Mutations in a minibinder against a Poribacteria CHAD domain protein

The binder covered a surface formed by the target's N-terminal loop, including I8 and I11 to D14, and by two neighbouring helical stretches, one bearing L17, C20, I24 and Y28 and the other R57, N64, F65 and A67. The target was a CHAD domain-containing protein from a Poribacteria bacterium, and the 91-residue minibinder met it with helices 1 and 4. All structures and binding effects described here were computed, not measured.

Target sequence: METTAPKIRGISPDETLEVCARQIIVSYFHQMMSYKEGAKKGSDIEFVHQMRVTSRRLRAAMDNFAACFPEKPFKKHYKKVKSITRTLGSVRDLDVLIARFEKELDPLPESEQADTRKLIERLHQKRKNARKPMLTLFAKLEETSFERKFLTFFQGL

Starting binder: MSKKKKKKKKRKKKFMTLIYFILQLIQELEEGSEITIEELEKKLYKIMEKTLSKEDAKKLKKIIKKKKKKYNSPLDFANMVAKVAVKLKKK

Computed backbone of the complex, before any changes:
């Protein structure tokens, strides 16, 4: 997968802090959401990885600029992004473990390859199970119009 | 326009310049720029001294020194500095 996420637009000292905050938060939000369909399909582990990375960057930006926004609705959006990060992390951790054991398989003695393959099989099952809450979360985000609500709050759409 | 309003506007503009630079540093770190926390701290202190009043730079440095030990990555440290700068700008 190519990771050509858009860079944050130029921030000017002449813009208000609130304008800069909105631009940065919206930019990271679009980056994060651009990976959702790929993560949903599951054909390339890079999509879950990049979605998690950008969700963490979005949270950092939201933390940095929290003082610019009304606390209550801001917290609601922040909690939803936090749950996205946590849910993606469950899948990402297993992707990392599987890749590590797959890489370590070739140099192992033949007698140890069978045990490692069984472990990899169990990790694939755990990954399949960890994806169920992720797919449920994605469906809920769509059902509740999370993307539209987030953009309306931060961008004024 | 009162002298108090002029001074407050100038101070806010100085903080905005600092925040702008910190955000550029954050982008560089996200793109894989390698820098130690110590090197980043020195860089940030230099810019604070060049952009802020002596009083505001001293306040920001003091807060950062108190929080420094909690941060193990340059990116997390830079984000913390940005957050503190935003809070101080609004005061």

Each mutant was made from the running best, initially the starting binder, and compared with it.

1. When M16G was introduced into the binder, predicted binding weakened sharply. Binder M16, on helix 1, had rested against target P13, L17 and C20, and the glycine mutant could not be placed with confidence. Glycine has no side chain, so the design as it stood probably relied on methionine to fill this nonpolar patch.

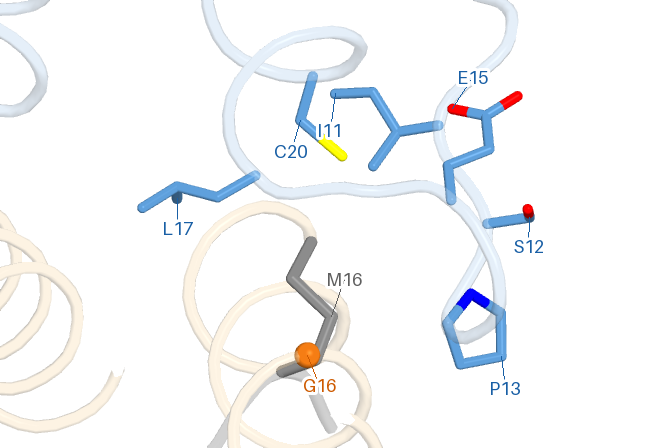
M16G beside target P13, L17 and C20, with the old side chain in gray, the new residue in orange and target residues in blue. In every panel, a dashed line is a polar contact in that particular model; a bond that most other predictions lack is treated as absent in the text.

2. T17K/K90L rendered the binder more potent in the predictions. On helix 1, the threonine had only grazed target P13, whereas the lysine packed against it. On helix 4, leucine gave up K90's hydrogen bond to the backbone of target A67, but still touched that residue and also reached target L17. Added nonpolar contact at either site could explain the gain. Both mutations were carried forward.

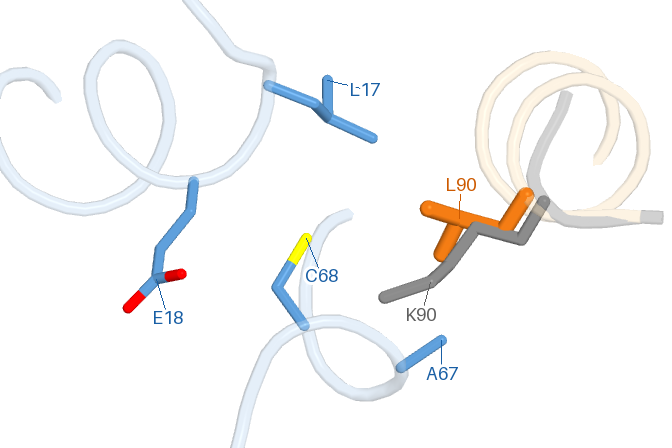
K90L with target L17, E18, A67 and C68.

3. With M16R, the binder's modelled hold on the target loosened. Methionine had packed against target P13 and L17, whereas arginine hydrogen-bonded to the P13 backbone and lay against target T16. Binder L90 also lost touch with target L17. The new polar bond apparently did not repay the lost hydrophobic packing.

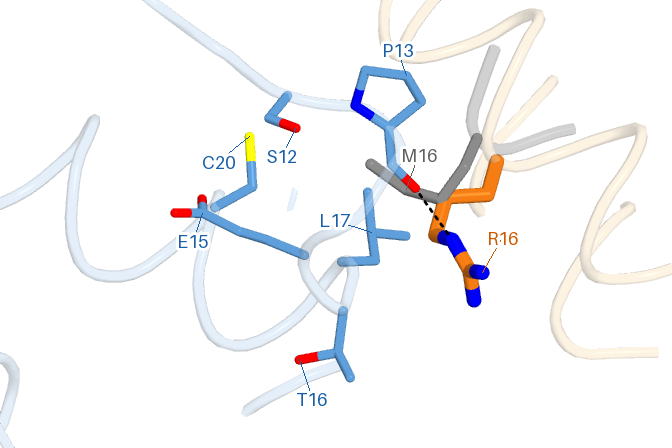
M16R with target P13, T16 and L17.

4. Swapping in M16Y/N79L left a much weaker predicted binder. No reliable arrangement of the complex emerged. Binder M16 had contacted target P13 and L17, and binder N79, on helix 4, had hydrogen-bonded to target N64. A rigid ring may have fitted poorly at the first site, and leucine could not make the bond at the second, but this mutant did not separate the two effects.

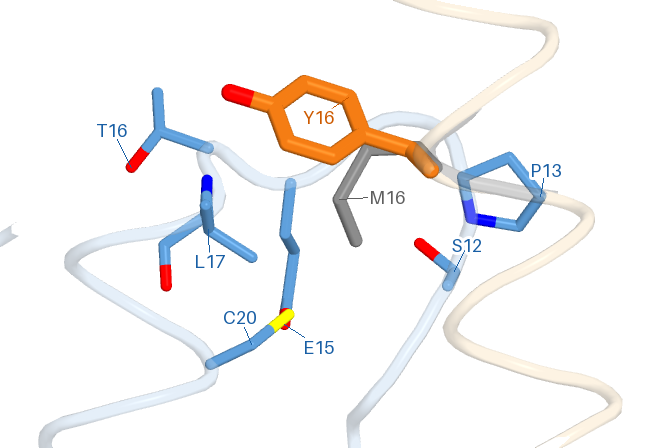
M16Y overlaid on the earlier design's pose, near target P13, L17 and C20.

5. The Q27W/E31Y mutant was predicted to bind worse and was dropped. Binder Q27, on helix 1, had hydrogen-bonded to the backbone of target P6 and I8 and packed against K7 and I8. Tryptophan kept the P6 bond and lay against target P6, I8 and Y28. At binder position 31, tyrosine replaced a glancing contact with target K7 by packing against E2, A5 and P6. Binder Q24 and E28 also gained contacts with the loop, so the broader interface offered no clear reason for the decline.

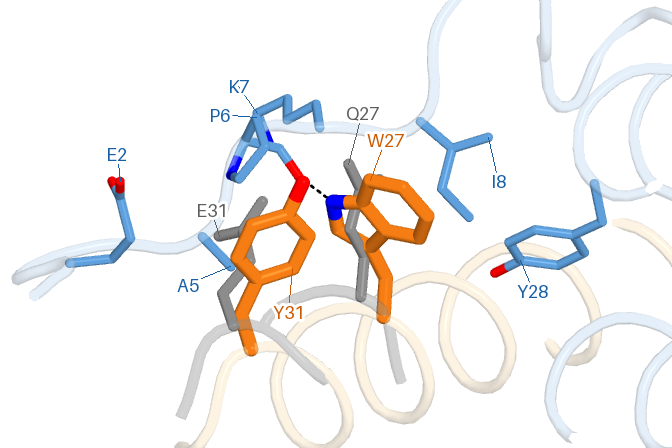
Q27W/E31Y with target E2, A5, P6, K7, I8 and Y28.

6. Introduced into the binder, V86T gave a severely compromised predicted affinity. Binder V86, on helix 4, had sat against target L17 and F65, and the mutant had no dependable binding position. Threonine is nearly the same shape as valine, which pointed to the cost of burying a hydroxyl between two hydrophobic side chains.

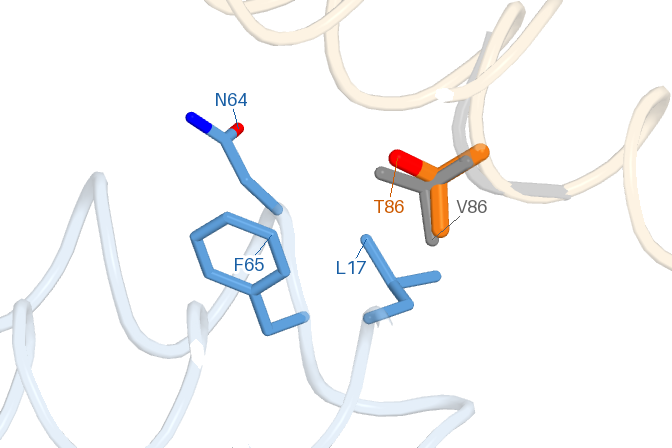
V86T overlaid on the earlier design's pose, with target L17, N64 and F65.

7. When K10E/M16G was introduced, computed binding fell steeply. The model could not settle on a complex. Binder K10, on helix 1, had made no stable contact with the target, whereas M16 had packed against target P13 and L17. Mutant 1 suggested that the glycine was enough to cause this, although the charge reversal was not tested alone.

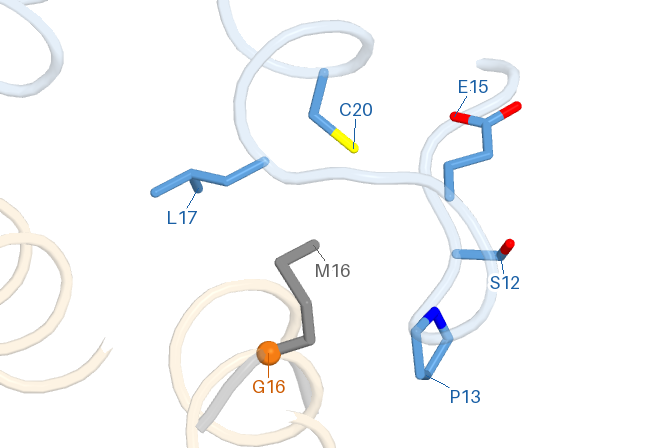
M16G overlaid on the earlier design's pose, near target P13, L17 and C20.

8. Y20H/L90H rendered the binder far less potent in the model. Binder Y20, on helix 1, had lain along target I11 and S12, and L90 against target L17 and A67. With both replaced, the binder's placement became uncertain. Histidine is smaller than tyrosine and more polar than leucine, so either contact may have suffered.

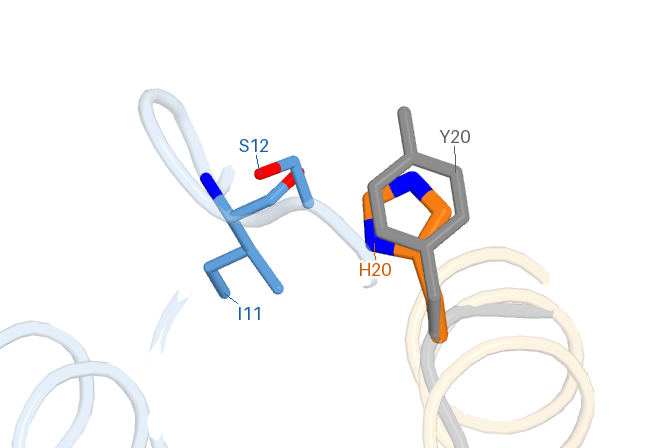
Y20H overlaid on the earlier design's pose, with target I11 and S12.

9. With Q27Y, the binder's predicted hold on the target tightened. Glutamine's hydrogen bonds to the backbone of target P6 and I8, and its packing against K7 and I8, gave way to a tyrosine resting on P6. Aromatic rings often pair well with proline, which may have helped, though the tryptophan of mutant 5 had also touched P6 without a net gain. The hydrogen bonds appeared dispensable, and Q27Y was carried forward.

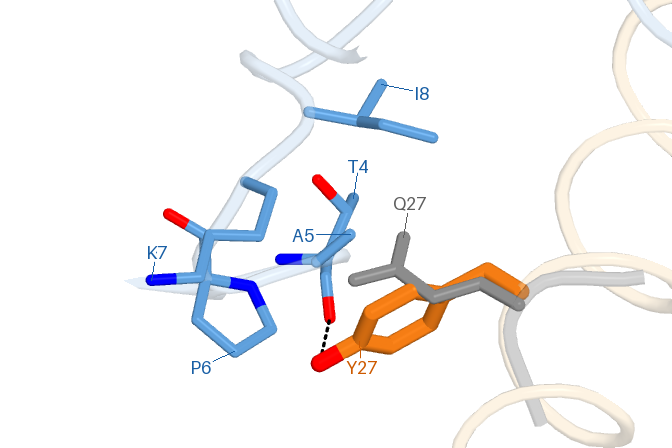
Q27Y with target residues T4 to I8, including P6.

10. Swapping in Q24D/L90R produced a far weaker binder in the calculations. No trustworthy complex was obtained. Binder Q24, on helix 1, had lacked a consistent target contact, while L90 had packed against target L17 and A67. Arginine's charge may have suited that patch poorly, but the starting binder had tolerated lysine there, and aspartate could also have destabilised helix 1.

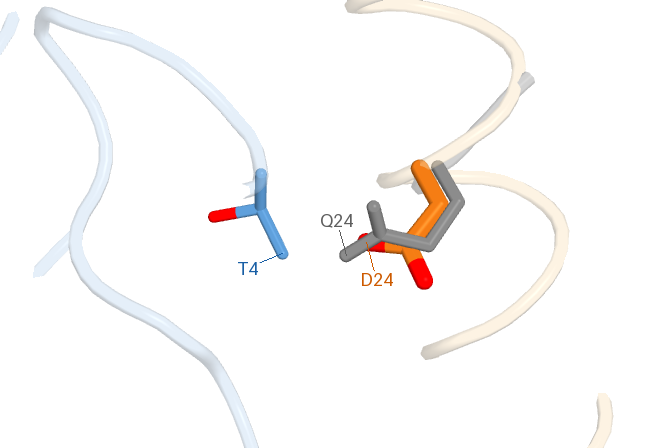
Q24D overlaid on the earlier design's pose, with target T4.

11. The E30G/L90R mutant was discarded, its predicted binding being much worse. It too lacked a well-defined binding position. Binder E30, on helix 1, had hydrogen-bonded to target Y28 and, through backbone, to R57, while packing against both. Glycine removed the side chain from that polar site, and arginine again replaced the leucine beside target L17 and A67. L90R was common to this mutant and the previous one, but was never isolated.

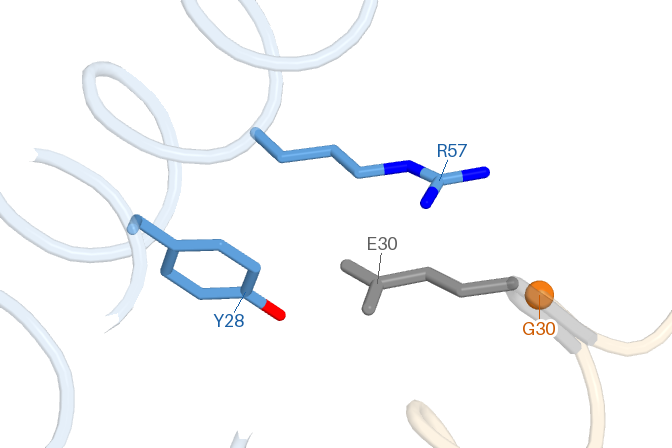
E30G overlaid on the earlier design's pose, with target Y28 and R57.

12. Introduced into the binder, L23I improved the computed affinity. Both leucine and isoleucine at this helix 1 position packed against target I24 and F65, so the contacts did not explain the gain. A subtle difference in shape may have mattered. L23I joined the running best.

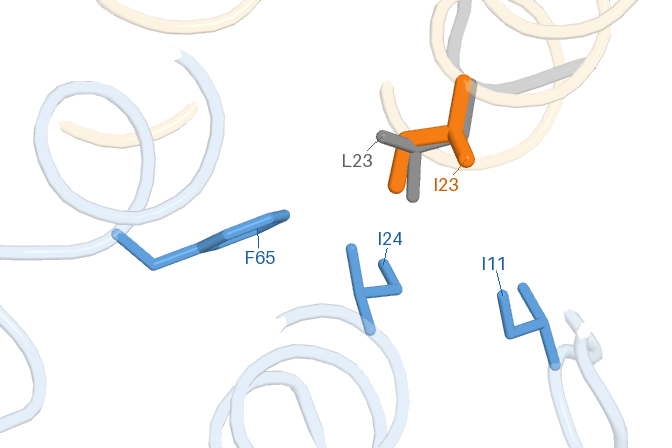
L23I with target I11, I24 and F65.

13. When M16I/A82T was introduced, predicted binding weakened. Isoleucine kept methionine's contacts with target P13 and L17 but exchanged C20 for T16. On helix 4, threonine packed against target N64, which alanine had only brushed. Binder I19 gained target F65, while binder L90 lost target L17. The branched isoleucine may have filled the patch less well, although A82T could equally have been responsible.

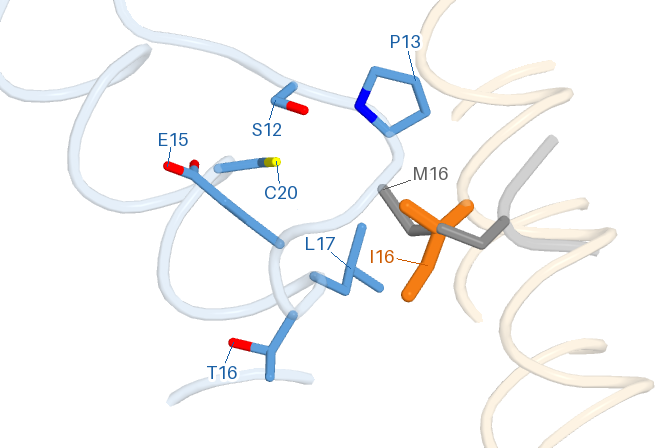
M16I with target P13, T16, L17 and C20.

14. M16Y rendered the binder much less potent by prediction. Methionine's packing against target P13, L17 and C20 was replaced by no credible complex at all. Tested without N79L, tyrosine was sufficient for a large loss, probably because its ring was too bulky for the site.

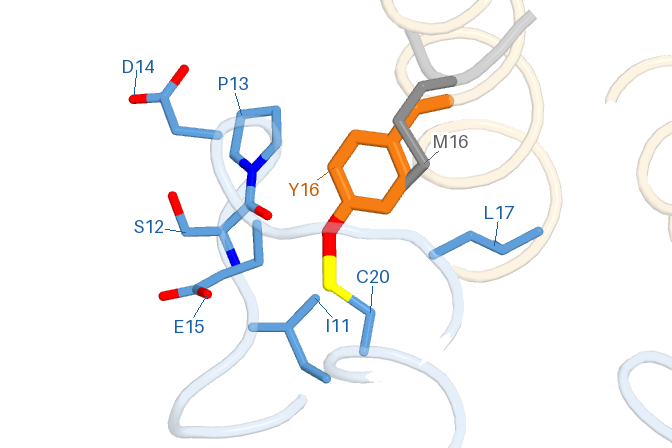
M16Y with target P13, L17 and C20.

15. With M16G/I23A, the binder's modelled hold on the target tightened greatly. The binder shifted position. Binder G16 only skimmed target E15, T16, L17 and C20, where methionine had packed against P13, L17 and C20, and binder A23 kept target I24 but lost F65. Binder K12 and K13 now lay against target T16, and K12 formed a backbone-to-backbone hydrogen bond with target L17, although binder L90 lost that residue. Shrinking both side chains may have let helix 1 seat differently. M16G had been very damaging in earlier backgrounds and I23A was never tested alone, so neither could be credited separately. Both were kept.

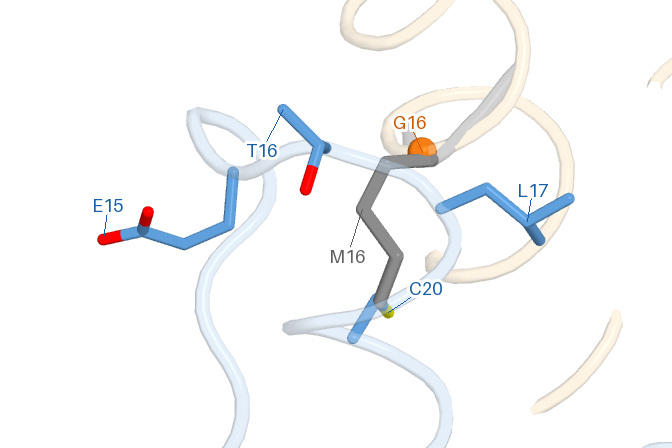
M16G with target E15, T16, L17 and C20, with the old binder overlaid on the new pose.

Mutant 15 was the best design overall. It differed from the start by M16G/T17K/L23A/Q27Y/K90L, was predicted to bind far better, and had a confidently modelled interface.

Final binder: MSKKKKKKKKRKKKFGKLIYFIAQLIYELEEGSEITIEELEKKLYKIMEKTLSKEDAKKLKKIIKKKKKKYNSPLDFANMVAKVAVKLKLK

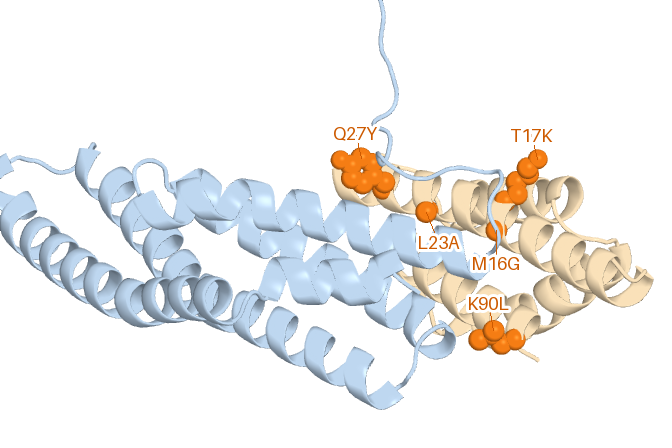
The final complex, with the target in pale blue, the binder in pale orange and side chains that differ from the start as orange spheres.

The predictions favored a hydrophobic core around target L17 and F65, with binder I19 and V86 touching both, F15 on L17 and L90 on neighbouring A67. Along the target's loop, they favored aromatic side chains at binder positions 20 and 27, with Y20 on I11 to P13 and Y27 on P6 to I8 and Y28; binder K17 added packing on P13. Polar and charged residues lined the edges: binder E30 bonded to target Y28, E30 and E31 formed salt bridges with R57, N79 bonded to N64, and K89 paired with E18. These polar contacts were not tested individually.

Binder positions 16 and 23 appeared to be best chosen together. Methionine at 16 was favored beside a large aliphatic residue at 23, but glycine with alanine gave the best predicted binding. The predictions argued against a hydroxyl at 86, tyrosine or arginine at 16, and glycine at 16 while 23 remained leucine. Histidine or arginine at 90, histidine at 20, and loss of E30 or N79 were also disfavored, though only as parts of double mutants.